# A nanobody interface on sigma-70 from Bacteroidota

The surface covered by this nanobody (VHH), on the RNA polymerase subunit sigma-70 from Bacteroidota, is made mostly of helices, with a few loop residues between them. It mixes lysines and arginines with exposed nonpolar side chains and stretches of accessible backbone. All structures and outcomes here are computed: each effect is judged from a predicted interface, and nothing has been measured in a laboratory.

Target sequence: MYAMTKEEKQKRFTLFLKEHQGIIRKLCRGYSNNVEDFEDNVQEVHYQLWKSIDRFEERSSAGTWVYRLTLNVCLYNLSKRKKRVDYPMEGKVVTELADAKHEFFREDGPVRILYDSIALLKPIERTIIMLYLEKKEHAVIAEVVGLSVSNVGVKVNRIKKKLKEIVNERLAGNVE

Starting nanobody: EVQLVESGGGLVQAGGSLRLSCVASGITGDLDEMAWYRQPPGNERDWVATIDGDDINYADSVKGRFTVSRDNAKNTLYLQMNSLEPEDTATYYCWDWDREIWGQGTLVTVSS

Backbone model:
Amino acid sequence: MYAMTKEEKQKRFTLFLKEHQGIIRKLCRGYSNNVEDFEDNVQEVHYQLWKSIDRFEERSSAGTWVYRLTLNVCLYNLSKRKKRVDYPMEGKVVTELADAKHEFFREDGPVRILYDSIALLKPIERTIIMLYLEKKEHAVIAEVVGLSVSNVGVKVNRIKKKLKEIVNERLAGNVE
Amino acid sequence: EVQLVESGGGLVQAGGSLRLSCVASGITGDLDEMAWYRQPPGNERDWVATIDGDDINYADSVKGRFTVSRDNAKNTLYLQMNSLEPEDTATYYCWDWDREIWGQGTLVTVSS
Repeated sequence: MYAMTKEEKQKRFTLFLKEHQGIIRKLCRGYSNNVEDFEDNVQEVHYQLWKSIDRFEERSSAGTWVYRLTLNVCLYNLSKRKKRVDYPMEGKVVTELADAKHEFFREDGPVRILYDSIALLKPIERTIIMLYLEKKEHAVIAEVVGLSVSNVGVKVNRIKKKLKEIVNERLAGNVE
Repeated sequence: EVQLVESGGGLVQAGGSLRLSCVASGITGDLDEMAWYRQPPGNERDWVATIDGDDINYADSVKGRFTVSRDNAKNTLYLQMNSLEPEDTATYYCWDWDREIWGQGTLVTVSS
């Protein structure tokens, strides 16, 4: 049994984050309604990655493993936040969260509209489209979400059409 | 309130079989995009299988041994586990993509 020193583990972790932090943050962005949720998701992914990096098996690519781990964190927290919504806090929270989210992420209008539109998709659809927009091949997406490659292809086409309609409706909502 | 409750876990000898159930309550409509995950002691939650209509996929480690099925009349997702190995020891969870909920989990222990 090979035992990695703390310094070796930390070095491996740092290099791993350098390579994958961009997609980690983008996936977390798609599942977060405000800065607190976003930072909580990213921090939890980093913790789980640190805890698990010694046990990573080389049978799947490092990228696919990271995407699954990130997705699992985001889905767990999404489920918890859904339970909080079932116990209502405030009727105006959704509108104010959207405004704070836009300002916090320093996103211009088109990027904000895109993320707001993605947030209206089902969770599996969000993961699929975010990985697609990151130029991941359908086979990688399929492995991450546990679907066939052909099913991913069908869903990508449907999601693109759905997202276009949502964006168009939001643009139309700005003009009576 | 929408809930998923897993059952059917327990202690079983290697080579044995178990059938897990995931019963959904408080739902409208059918179960659709569903998945099974498992969390071995001290490890992260791992994907086991997904069912989406007729598209059923399994992790390589369980392919050929595990079978997913669904009975929408009973709002139940099943995982039939055959030829169990000690490495299958974990808490098993069902996940509903559409309703965005996890079950509470059921423990499977496979002894050698």

Residues are numbered sequentially along each chain, not by an antibody scheme. At the start, the binder's CDR1 reaches target Lys122 and Lys155, CDR2 lies along the segment from Gly146 to Lys155, and CDR3 covers Leu75, Pro123 and Ile124. The framework meets target Ser52, Arg55 and Asn72. Every substitution is in the binder, and each variant is compared with the working design, the best one up to that point.

## The CDR loops around target Lys122, Ile124 and Leu147

The first variant changes Asp32 to Glu in CDR1, where the aspartate has no persistent contact with the target. It ranks higher and becomes the working design. The glutamate keeps the charge and is one methylene longer, but it makes no lasting contact either, so the contacts do not explain the gain.

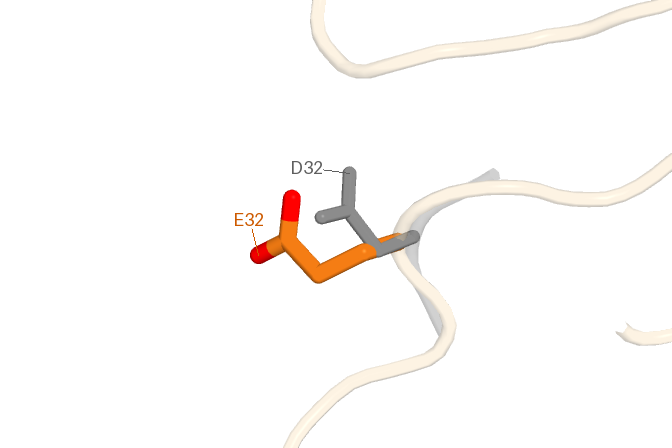
Asp32 to Glu, with no target residue near enough to draw; in the close-ups, the old side chain is gray, the new one orange and target residues blue. Throughout, dashed lines are the polar contacts of just the one model drawn; the discussion ignores those that don't recur across predictions.

Glu33 to Gln in CDR1 is tested together with Asp52 to Pro in CDR2. Glu33 forms salt bridges with target Lys122 and Lys155, while Asp52 pairs with Lys155, hydrogen bonds to Asn151 and rests against Leu147. The modelled interface deteriorates sharply, and the binder can no longer be placed with confidence. Both acidic partners of Lys155 are gone, and proline may also distort CDR2, but the effects of the two substitutions cannot be separated.

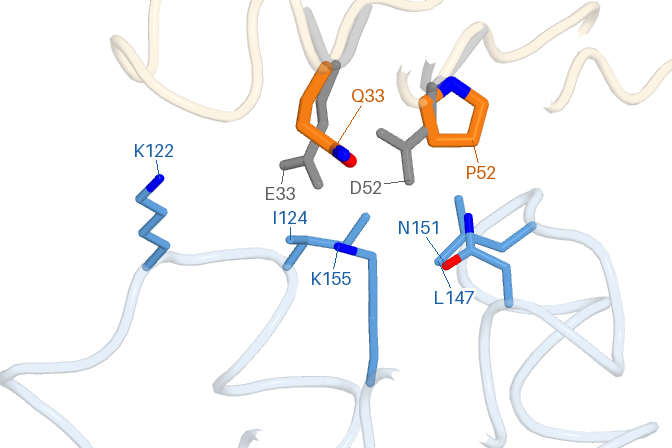
Glu33 to Gln and Asp52 to Pro, with target Lys122, Ile124, Leu147, Asn151 and Lys155.

In CDR3, Trp97 to Asp replaces a ring that lies across target Leu71, Leu75, Pro123 and Ile124. By the model, this variant is much less likely to bind. No reliable pose emerges. In this sequence background, the loss of nonpolar contact apparently goes uncompensated, and the new charge may sit poorly near the binder's own Glu33.

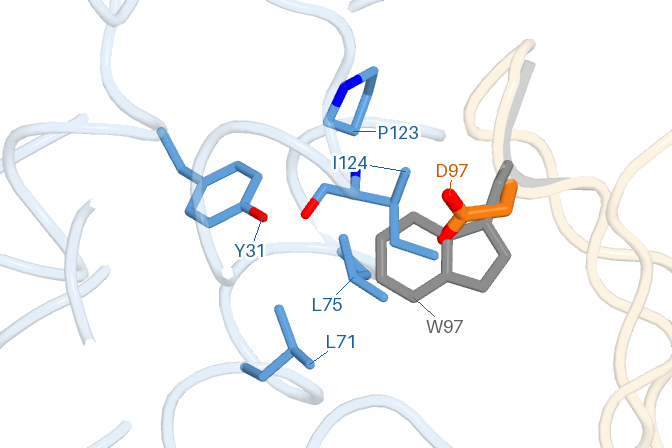
Trp97 to Asp, laid onto the earlier design's pose, with target Leu71, Leu75, Pro123 and Ile124.

Glu33 to Asp shortens the side chain that pairs with target Lys122 and Lys155 while preserving its charge. Predicted affinity decreases greatly. Asp33 holds no steady contact with the target, probably because it is too short to reach the lysines and has little nonpolar surface to offer instead.

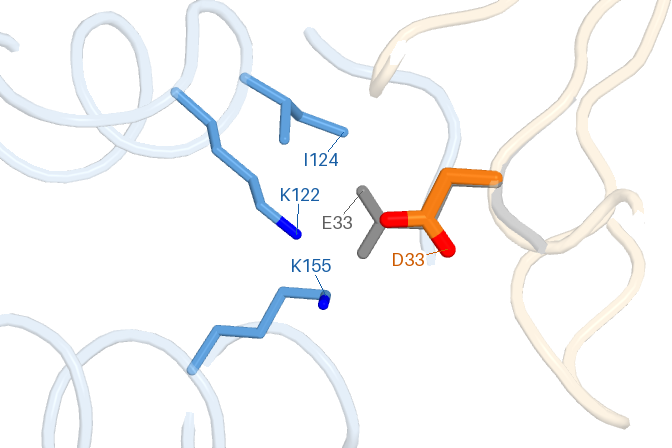
Glu33 to Asp, with target Lys122, Ile124 and Lys155.

Asn57 to Tyr puts an aromatic ring in CDR2, where the asparagine sits against target Leu147. The variant ranks far lower, and its placement on the target is uncertain. The ring may be too bulky for a position so close to the target's loop.

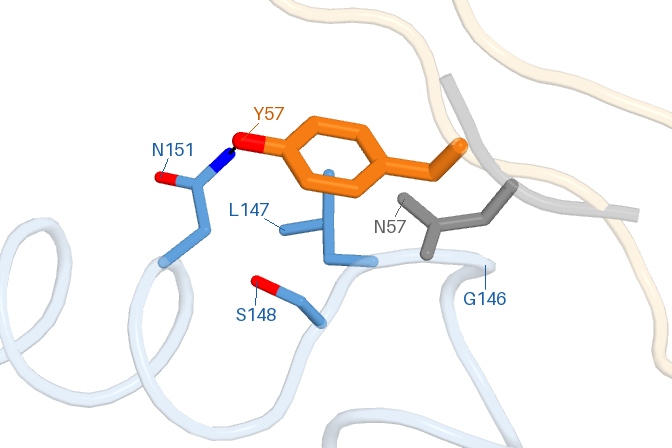
Asn57 to Tyr, with target Gly146, Leu147, Ser148 and Asn151.

The next variant combines Glu33 to Leu with Arg99 to Lys. Glu33 still has its salt bridges to target Lys122 and Lys155, and Arg99, in CDR3, only grazes target Lys82. The modelled interaction gets stronger, and both substitutions enter the working design. Leu33 gives up the salt bridges and lies against target Ile124, while Lys99 forms a backbone hydrogen bond with Lys82. Nonpolar packing may make up for the lost ion pairs, especially as binder Asp98 and Asp52 still pair with those lysines. Neither substitution is tested alone, so the gain belongs to the pair.

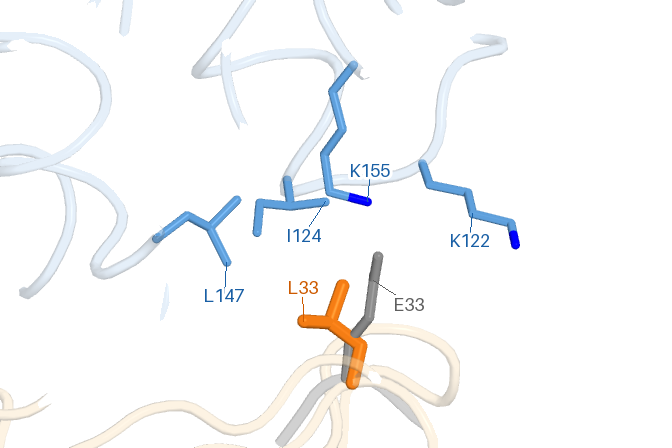
Glu33 to Leu, with target Lys122, Ile124, Leu147 and Lys155.

## CDR2 and the target segment from Gly146 to Lys155

Binder Thr50 hydrogen bonds to the backbone of target Gly146. With Thr50 to Phe, the modelled interface deteriorates severely, and the model finds no dependable arrangement of the two chains. Phenylalanine cannot make that bond, and its ring probably crowds a place where the binder comes close to the target's main chain.

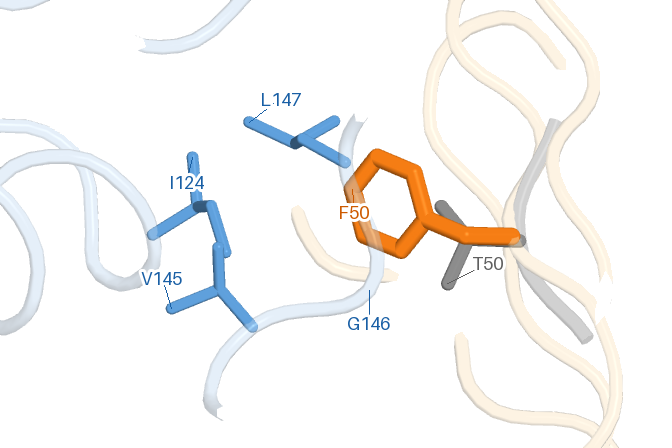
Thr50 to Phe, with target Ile124, Val145, Gly146 and Leu147.

Asp52 to Phe removes the carboxylate that hydrogen bonds to target Asn151 and forms a salt bridge with Lys155. A large decrease in predicted affinity follows, with no well-defined pose. A bulky nonpolar ring can replace neither interaction, and with leucine at binder position 33, Lys155 is likely left without an acidic partner.

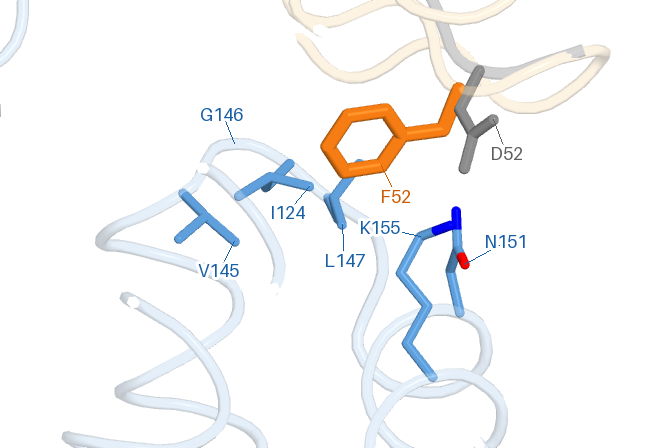
Asp52 to Phe, laid onto the earlier design's pose, with target Gly146, Leu147, Asn151 and Lys155 among the residues drawn.

Asp52 to Thr, a smaller and polar replacement for the partner of target Asn151 and Lys155, comes with Glu100 to Asp. Glu100, in CDR3, touches target Leu78 and Pro123. This variant also ranks far lower and cannot be positioned reliably. Threonine can hydrogen bond but has no charge, and the shorter Asp100 may lose packing. Either could be responsible, although the result fits a need for the carboxylate at position 52.

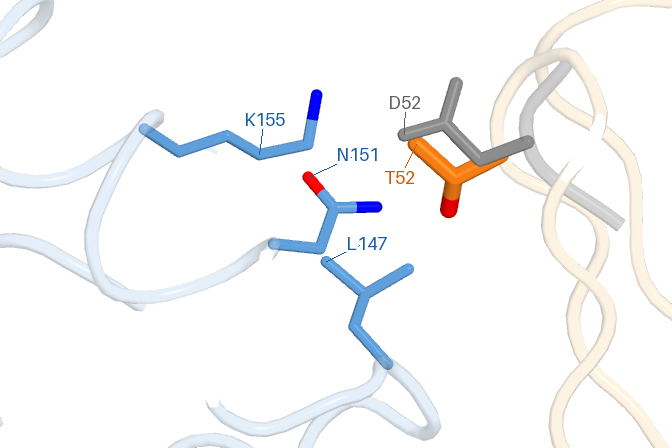
Asp52 to Thr, laid onto the earlier design's pose, with target Leu147, Asn151 and Lys155.

Asn57 to Lys places a long, positive side chain at the contact with target Leu147. The modelled interaction gets much weaker. The binder adopts a different pose, in which Lys57 meets target Leu171 and Ala172 near the C-terminus. Lysine's length, or its charge near target Lys155, may disfavor the original arrangement.

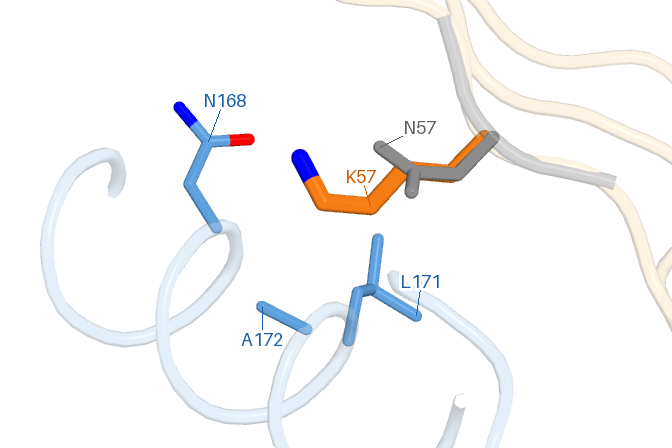
Asn57 to Lys, with the old binder laid onto the new pose, beside target Asn168, Leu171 and Ala172.

Asn57 to Asp keeps the shape of the residue beside target Leu147 but turns its amide into a carboxylate. The resulting variant is far less likely to bind, by the model. Asp57 touches Leu147 and Ser148 and hydrogen bonds to the Ser148 backbone, while the distant bond between binder Lys99 and target Lys82 disappears. Added local contacts therefore do not guarantee a better interface. Another acid near binder Asp52 and Asp55 may be unfavorable, and the three replacements together suggest that this position suits a small, neutral side chain.

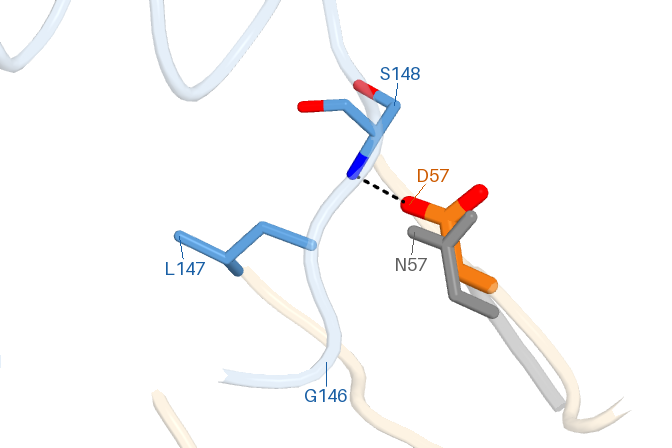
Asn57 to Asp, with target Gly146, Leu147 and Ser148.

## CDR3 and CDR1 around target Pro123

Trp97 to Leu keeps a nonpolar residue over target Leu71, Leu75, Pro123 and Ile124, but a smaller one. Predicted affinity decreases steeply, and the model settles on no clear pose. Leucine probably covers less of the patch than the indole does, and its side chain has no polar group with which to compensate.

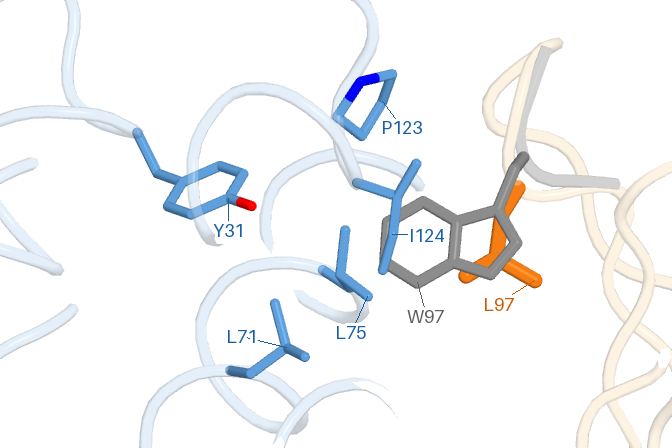
Trp97 to Leu, with target Leu71, Leu75, Pro123 and Ile124.

Binder Asp98 forms a salt bridge with target Lys122. Changing Asp98 to Trp makes the modelled interface deteriorate markedly. The tryptophan still leans on Lys122, and framework Trp47 gains a contact with target Arg68. These contacts appear to be a poor exchange for the ion pair, perhaps because Lys122 no longer has Glu33 as another partner.

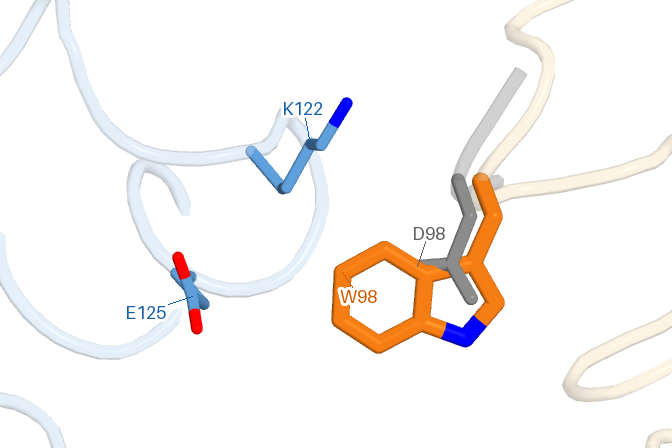
Asp98 to Trp, with target Lys122 and Glu125.

Leu33 to Tyr enlarges the CDR1 side chain that rests on target Ile124. The variant ranks much lower. Tyr33 reaches both Ile124 and Leu147, but framework Asn43 loses its hydrogen bond to target Arg55. The larger ring may shift the binder enough to loosen the far end of the interface.

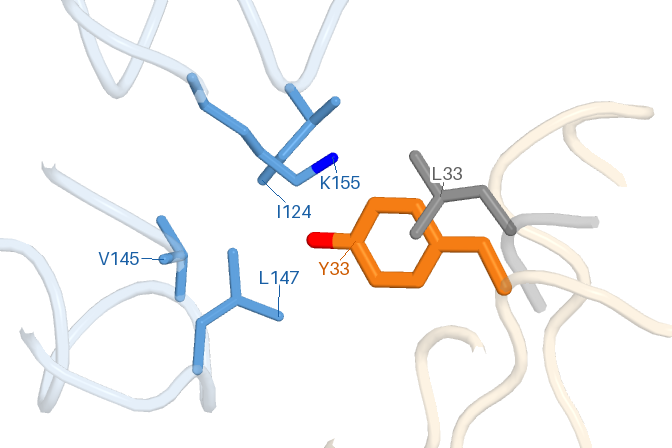
Leu33 to Tyr, with target Ile124, Val145, Leu147 and Lys155.

Lys99 to Ile alters the residue that makes a backbone hydrogen bond with target Lys82. The modelled interaction becomes far weaker. Ile99 only brushes Lys82, although binder Glu100 now touches that lysine and Trp102 gains a backbone hydrogen bond with target Lys83. A side chain branched next to the backbone may favor a different CDR3 conformation, but the contacts alone do not account for so large a drop.

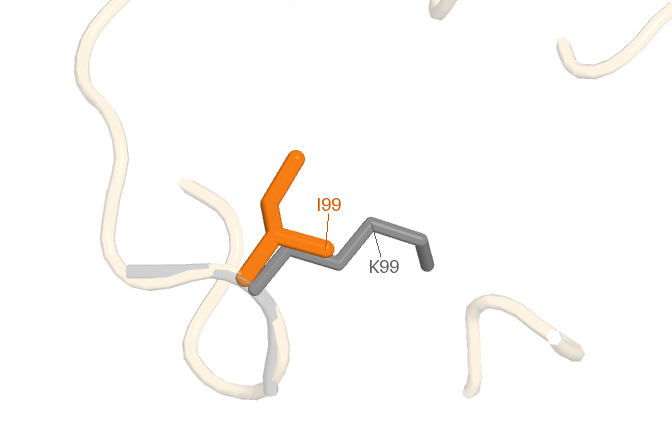
Lys99 to Ile, with no target residue near enough to draw.

Trp97 to Asp is tested again, now in a working design that contains Leu33 and Lys99. As before, the tryptophan covers target Leu71, Leu75, Pro123 and Ile124. The modelled interface improves, and the substitution is kept. Asp97 stays against Pro123 and Ile124 and hydrogen bonds to the Ile124 backbone. That residue lies at the start of a helix, where free backbone NH groups suit a carboxylate. Elsewhere, binder Leu33 gains contact with target Leu147, Asp55 with Ser148, and Trp95 with Pro123, which suggests a closer fit.

The same substitution ranked far lower when the binder carried Glu33 and Arg99, so its effect depends on one or both of those positions. A plausible reading is that Leu33 supplies nonpolar contact at target Ile124 and removes a charge that would repel Asp97.

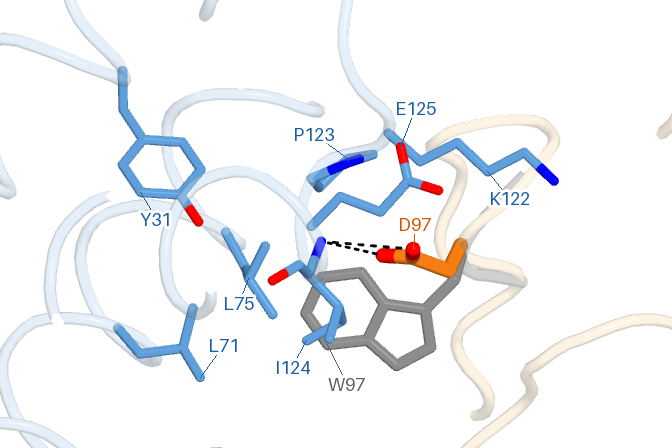
Trp97 to Asp, with target Leu75, Lys122, Pro123, Ile124 and Glu125 among the residues drawn.

## The whole interface

This last variant is the best design overall. It carries Asp32 to Glu, Glu33 to Leu, Trp97 to Asp and Arg99 to Lys. It ranks far higher than the starting nanobody, and its interface is predicted with confidence.

Final nanobody: EVQLVESGGGLVQAGGSLRLSCVASGITGDLELMAWYRQPPGNERDWVATIDGDDINYADSVKGRFTVSRDNAKNTLYLQMNSLEPEDTATYYCWDDDKEIWGQGTLVTVSS

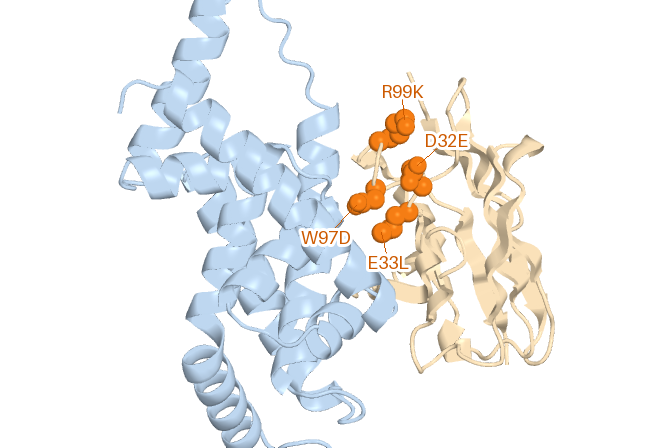
The final complex, with the target in pale blue, the binder in pale orange and the side chains that differ from the start as orange spheres.

## What the predictions favor on this target

The predictions favor an acidic partner for each of target Lys122 and Lys155. Binder Asp98 serves the first, and Asp52 serves the second while also bonding to Asn151. Every variant that replaces either aspartate ranks far lower.

Along the target's Gly146 to Ser148 loop, small polar residues are preferred. Binder Asp55 bonds to Ser148 and Asn151, and neutral Asn57 bonds to the Gly146 backbone in the final model. Aromatic rings at binder positions 50, 52 and 57 are disfavored, as is either charge at 57. Thr50 is retained, although its bond to Gly146 is not among the final contacts.

Around target Pro123 and Ile124, the favored combination is a medium-sized nonpolar residue, Leu33, with the backbone-bonding Asp97 and with Lys99 next to target Lys82. These are best treated as a set, because Asp97 fares badly with the original Glu33 and Arg99. Aspartate or tyrosine at 33, leucine at 97 and isoleucine at 99 all lower predicted affinity.

The rest of the modelled interface comes from residues that were not varied. Binder Trp95 and Trp102 cover target Leu75, Trp47 lies against Gly146, and framework Gly42, Glu44 and Arg45 hydrogen bond to target Lys51, Ser52 and Asn72. Overall, the predictions favor close fit and matched charges, and none of the aromatic residues introduced improves the modelled interface.